# Mutating a minibinder against a HicB-like antitoxin

The target was a bacterial protein containing a HicB-like antitoxin domain.

Target sequence: MKFKAVIRKGEDFGYVAEVPSLPGCVSQGDSIRKAIANIKEAIGLYIEDMKPEEIKKAADSKTELYEIAV

Starting binder: NGEIYRYTAAFTFDVLLPSGEDFIEYYPPRSVEATEEEFRRLLAEAVARNEQEVREEVAKDFGVSESEIKITPETFVSAELLN

Backbone model:
């Protein structure tokens, strides 16, 4: 099951990663690679309390691209 | 000259690594007051500059060559005429 991560630069240094289909699932790192590694770990923790159908719906979501726009 | 608008723009880069791993680099909305001509120039310059910076940084961070990275940009723009 694959989630799309969205990376942006942090306010001072580093990078912030988030998963739009999992509200509040965020991480950061001092490089893009580290931010991605950390968001993968955060996803694992986030979905532990979700039902399988909710996990699948979030993984298949496309709405995150429109939430970036404006 | 042309009319002055408040343009709000965001853009993304869909980054695909040779491994098949992909992610989005996101540049949040920012606004500028400009004519359409000046805005189009500023946006094009910002996208081109940031795409190259992403390519260089990702190549270094992931240990791949710049030519192995596929980047697909997308822009999102709105405009409001200033009174």
């Amino acid at each position: 099951m694959k989630f799309k991560a969205v990376i942006r630069k942090g306010e001072d240094f580093g990078y912030v990663a988030e998963v739009p289909s999992l509200p509040g699932c965020v991480s950061q790192g001092d490089s893009i690679r580290k931010a991605i590694a950390n968001i993968k770990e955060a996803i694992g923790l986030y979905i532990e309390d979700m039902k399988p159908e909710e996990i699948k719906k979030a993984a298949d979501s496309k709405t995150e691209l429109y939430e970036i726009a404006v | 000259n042309g009319e002055i608008y408040r343009y709000t723009a965001a853009f993304t880069f869909d980054v695909l690594l040779p491994s098949g791993e992909d992610f989005i680099e996101y540049y949040p909305p920012r606004s500028v007051e400009a004519t359409e001509e000046e805005f189009r120039r500023l946006l094009a310059e910002a996208v081109a500059r940031n795409e190259q910076e992403v390519r260089e940084e990702v190549a270094k961070d992931f240990g791949v060559s710049e030519s192995e990275i596929k980047i697909t940009p997308e822009t999102f723009v709105s405009a409001e005429l200033l009174n």

All structures were predicted, and every effect on binding came from a calculation rather than an experiment.

## Strand 3 and the loop at position 76

The first candidate, D22Y in binder strand 3, had lower predicted affinity than the starting design, which remained the template. D22 had formed salt bridges with target K2 and K4. Tyrosine lacks that negative charge, but the mutant could not be placed reliably, leaving the cause uncertain.

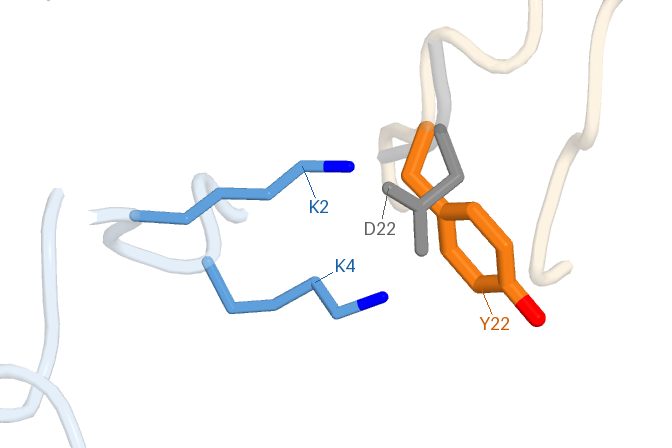
D22Y overlaid on the template's pose near target K2 and K4, with the old side chain gray, the new one orange and target residues blue. Only one of the repeated predictions is pictured each time, with dashes for its possible hydrogen bonds; the text goes by what most predictions agree on, which may be fewer bonds.

With F23E, computed binding went down sharply. F23 had rested against target I7, I32 and I36, and the mutant had no dependable binding mode. A charged carboxylate was probably a poor match for this hydrophobic patch.

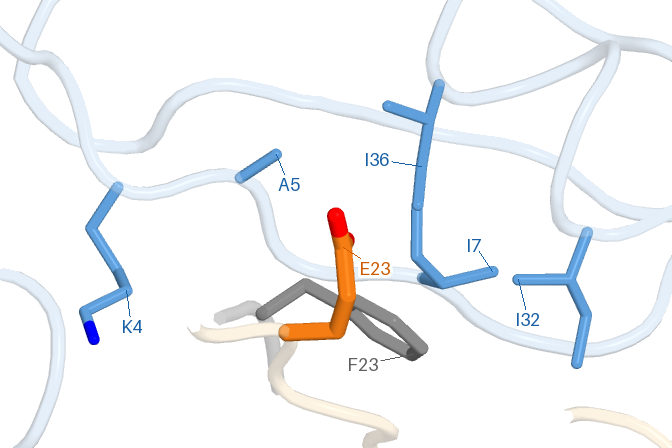
F23E overlaid on the template's pose, with target K4, A5, I7, I32 and I36.

The loop mutation F76P improved predicted binding and entered the template. Phenylalanine had touched target A69, while proline reached Y66 as well. Binder T12 and Y26 gained packing against target Y66 and L65, respectively, and binder E57 traded a hydrogen bond to target Y15 for a salt bridge with K9. Proline restricts the backbone and may have helped seat the loop.

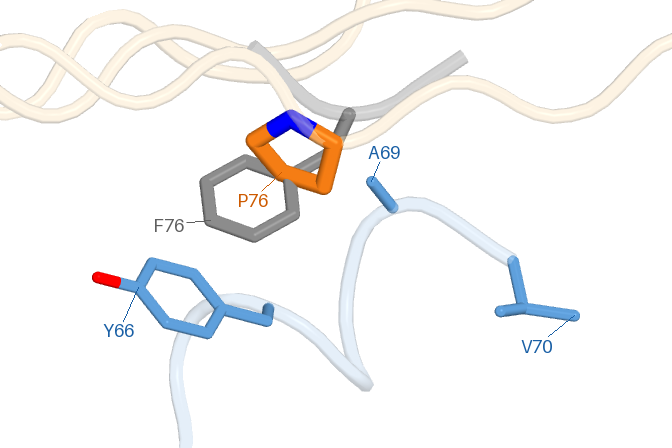
F76P beside target Y66, A69 and V70.

## Strands 3 and 5 and helix 1

Y26M in strand 3, combined with F62D in helix 1, was strongly disfavored by the calculation. Y26 had packed against target V6 and L65 and shared a backbone hydrogen bond with I7, while F62 had covered target I32, R33 and I36. No reliable complex emerged. Losing either ring could have cost nonpolar packing, but the effects were not separated.

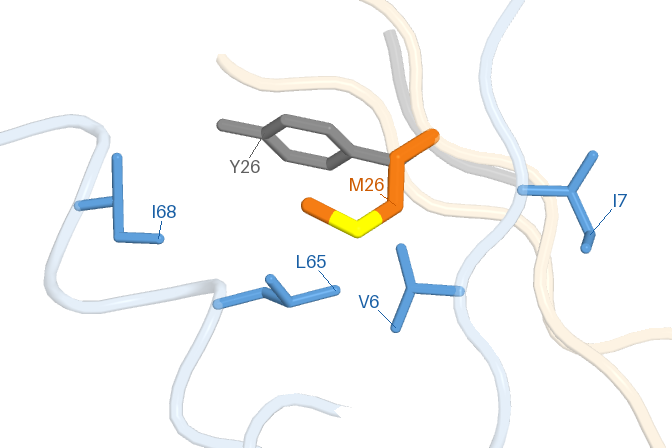
Y26M overlaid on the template's pose, with target V6, I7, L65 and I68.

The next candidate paired F62L with E74L in strand 5, and its predicted affinity was far lower. It replaced both the ring lying against target I32, R33 and I36 and a glutamate that touched and hydrogen-bonded to target Y66. A leucine side chain cannot make that bond, but the model was too uncertain to assign blame.

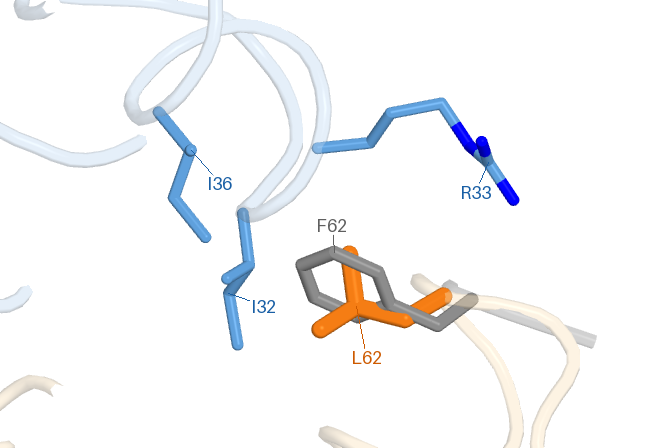
F62L beside target I32, R33 and I36.

Computed binding went up with E25F, and this candidate became the template. The strand 3 glutamate had only grazed the target, whereas phenylalanine packed against target I7, R8, Y15 and I32. Covering this largely nonpolar surface apparently outweighed the loss of hydrogen bonds from binder D61 to target S31 and R33.

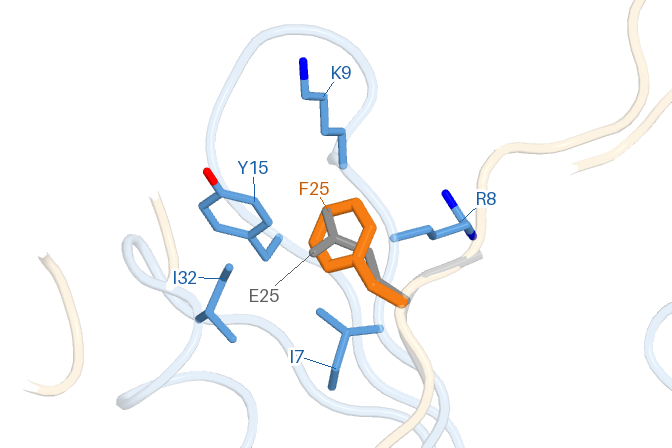
E25F among target I7, R8, K9, Y15 and I32.

E53W, in helix 1, left predicted binding about unchanged and was not adopted. A salt bridge with target K9 gave way to packing against K9 and Y15, plausibly an exchange of similar value.

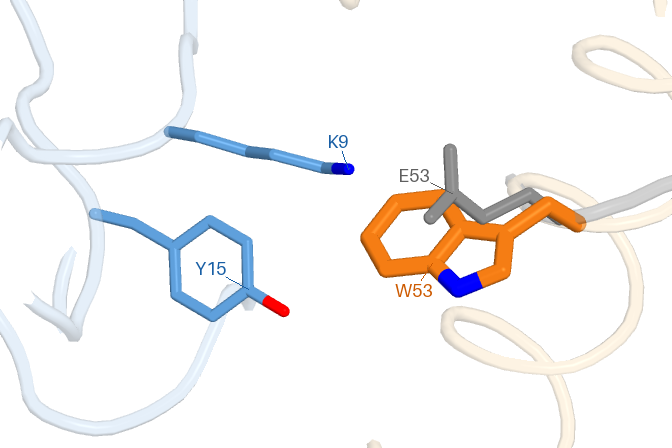
E53W beside target K9 and Y15.

Together, E74R and P76I reduced predicted binding. Position 74 had no persistent target contact in either template or candidate. Isoleucine extended the loop's packing from target Y66 to L65 and E67, but binder D14 lost a salt bridge with target K4, and binder I24 lost contact with target L65. The local gain may have come at the expense of the fit elsewhere.

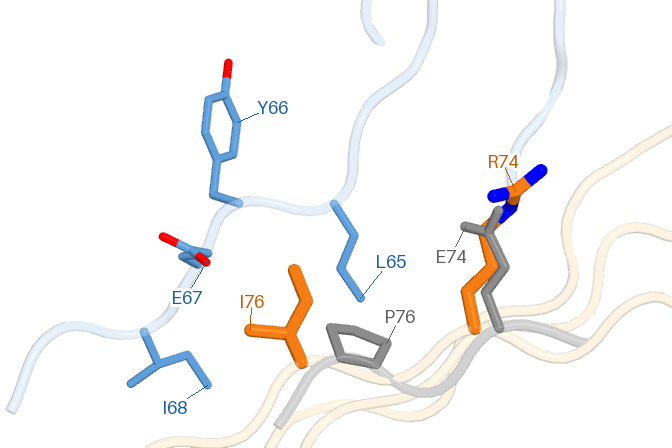
P76I and E74R, with target L65, Y66, E67 and I68.

F62L alone made little difference to predicted affinity, so the template kept F62. Leucine preserved the packing against target I32, R33 and I36, suggesting that an aromatic ring was dispensable here. The earlier drop with F62L and E74L thus more likely reflected E74L or the combination, although the template had since changed.

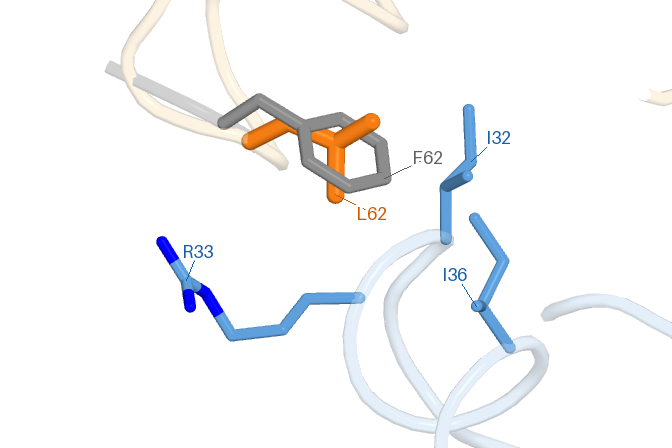
F62L with target I32, R33 and I36.

## Strands 3 and 6

With D22F, computed binding stayed about level, and the template was retained. The salt bridges to target K2 and K4 disappeared, and phenylalanine made no lasting contact in their place. Those bridges seemed dispensable in this template, so charge loss alone was an incomplete explanation for D22Y.

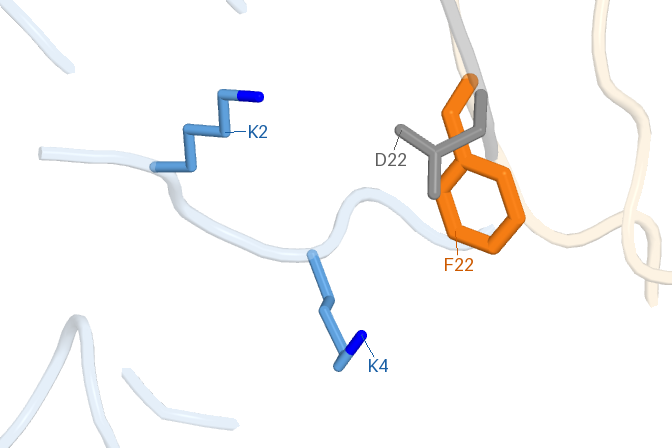
D22F near target K2 and K4.

E80V, in strand 6, was neither favored nor disfavored by the calculation and was set aside. Neither side chain engaged the target steadily.

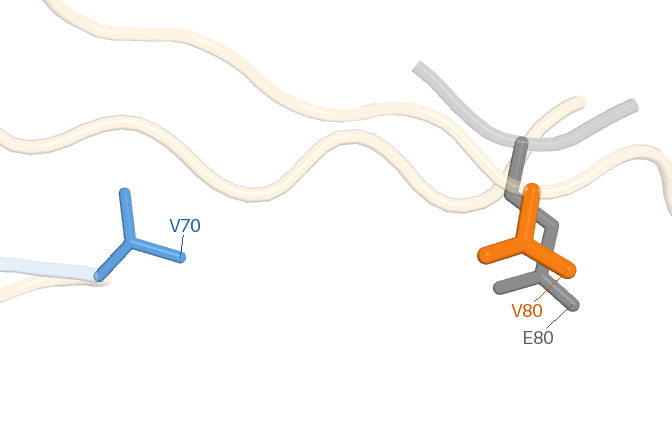
E80V with target V70.

## Strand 4 and helix 1

Combining A34V in strand 4 with E53W gave higher predicted affinity, and both mutations joined the template. Tryptophan again replaced the salt bridge to target K9 with packing against K9 and Y15. Binder G20 gained a backbone hydrogen bond to target K2, while binder Y26 gained packing against target I7 and a hydrogen bond to E18. Since E53W alone had been neutral, A34V presumably contributed, by itself or jointly. The contacts did not explain how, as position 34 held no steady contact with the target before or after.

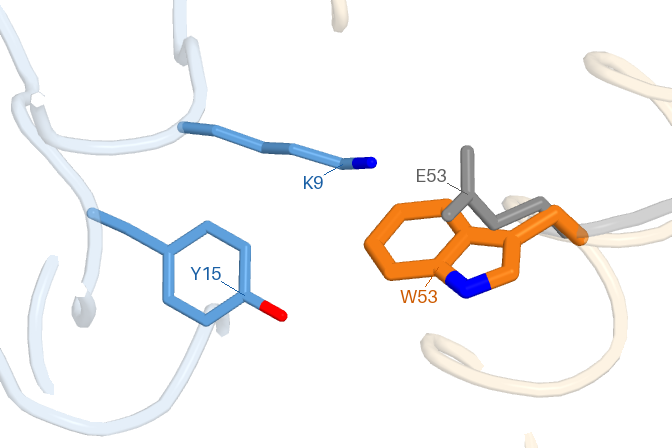
E53W against target K9 and Y15.

## Strand 3 and the region facing target Y66

Predicted binding was reduced by I24M. Methionine kept the backbone hydrogen bonds to target A5 and I7 and the packing against V6 and L65, but lost contact with K4. Isoleucine, being branched near the backbone, probably suited this paired strand better than flexible methionine.

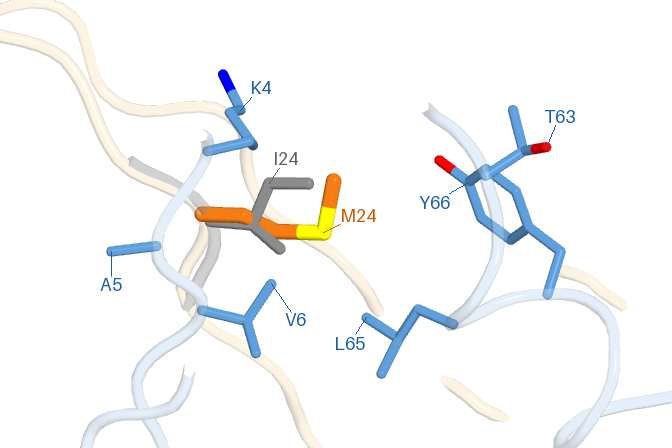
I24M among target K4, A5, V6, T63, L65 and Y66.

P76I by itself left predicted affinity much the same and was not kept. Proline had no stable target contact in this template, and isoleucine merely brushed target Y66. Binder Y26 lost its packing against target I7 and its bond to E18, while binder D61 gained contacts with target R33.

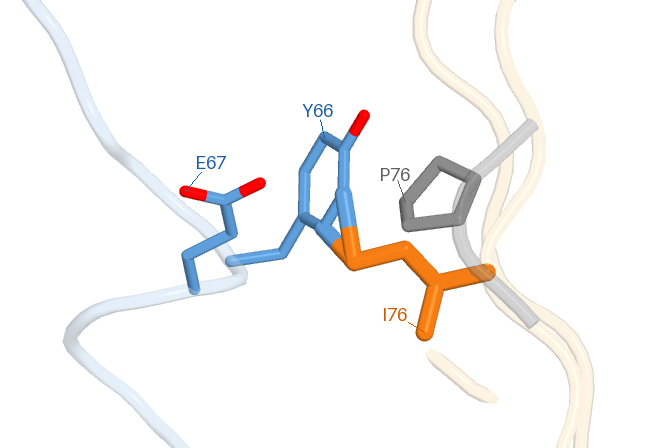
P76I near target Y66 and E67.

When E74R and P76I were paired on this newer template, computed binding again went down. Isoleucine packed against target Y66, position 74 still had no steady partner, and the salt bridge from binder D14 to target K4 was again lost. Because P76I alone had been neutral, the comparison implicated E74R, at least in this pairing, perhaps through an indirect effect of reversing the charge.

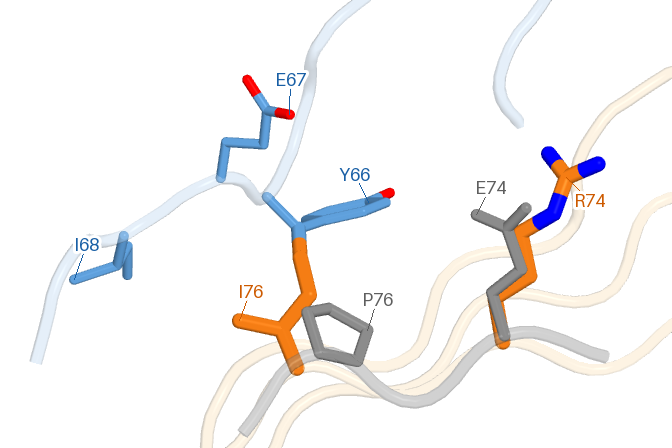
P76I and E74R, with target Y66, E67 and I68.

The calculation disfavored F25R. Phenylalanine had contacted target I7, R8, Y15 and I32, but arginine retained only I7. Like the original glutamate, it appeared less able than an aromatic ring to cover this surface.

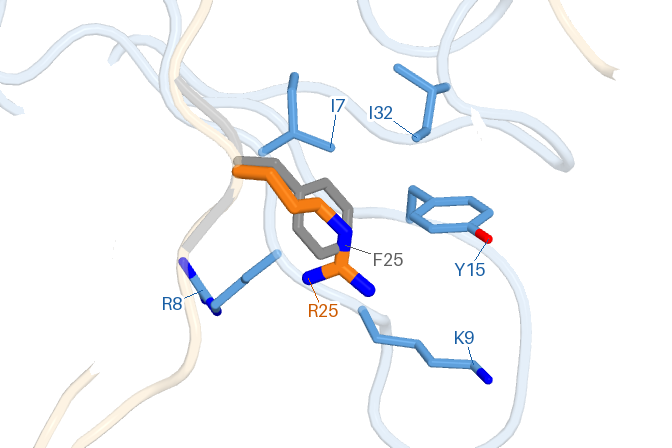
F25R among target I7, R8, K9, Y15 and I32.

Predicted binding was essentially unchanged by E21I, and the template stood. A salt bridge with target K40 was replaced by a glancing contact with I36, suggesting that this charge pair contributed little.

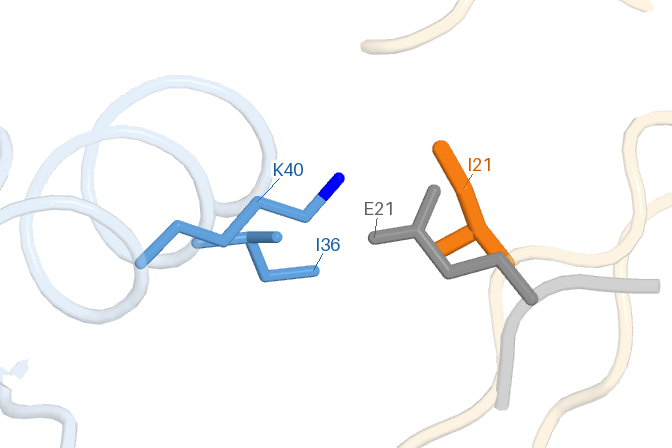
E21I near target I36 and K40.

## The whole interface

The best design carried E25F, A34V, E53W and P76 from the F76P mutation. Its complex was modelled with confidence, and its predicted affinity was far higher than at the start.

Final binder: NGEIYRYTAAFTFDVLLPSGEDFIFYYPPRSVEVTEEEFRRLLAEAVARNEQWVREEVAKDFGVSESEIKITPETPVSAELLN

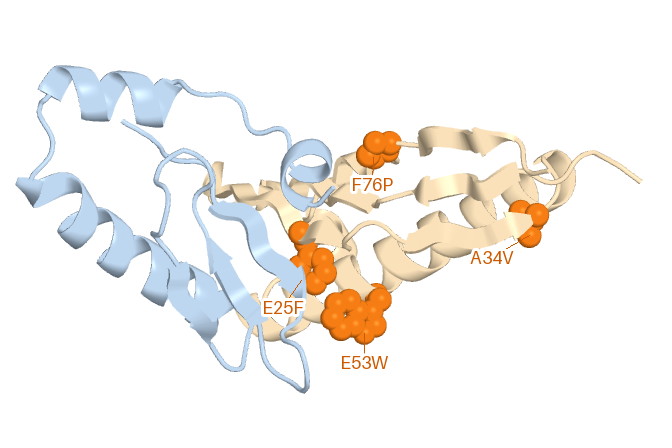
The final complex, with the target pale blue, the binder pale orange and side chains that differ from the start as orange spheres.

The predictions favored a binder strand whose backbone paired with target A5 and I7 and whose side chains covered the adjacent nonpolar surface: hydrophobic F23, branched I24 and aromatic F25. Binder Y26 extended this packing, although it was never mutated alone. In helix 1, either phenylalanine or leucine suited position 62, and W53 was favored in company with V34. Proline was preferred to phenylalanine at binder position 76, where isoleucine was also tolerated.

The salt bridges from binder positions 21 and 22 could each be given up at little computed cost, although tyrosine at 22 was disfavored. The other changes to avoid, according to the predictions, were glutamate at 23, methionine at 24, either charge at 25, Y26M together with F62D, and replacement of E74, which was disfavored in both pairings tested.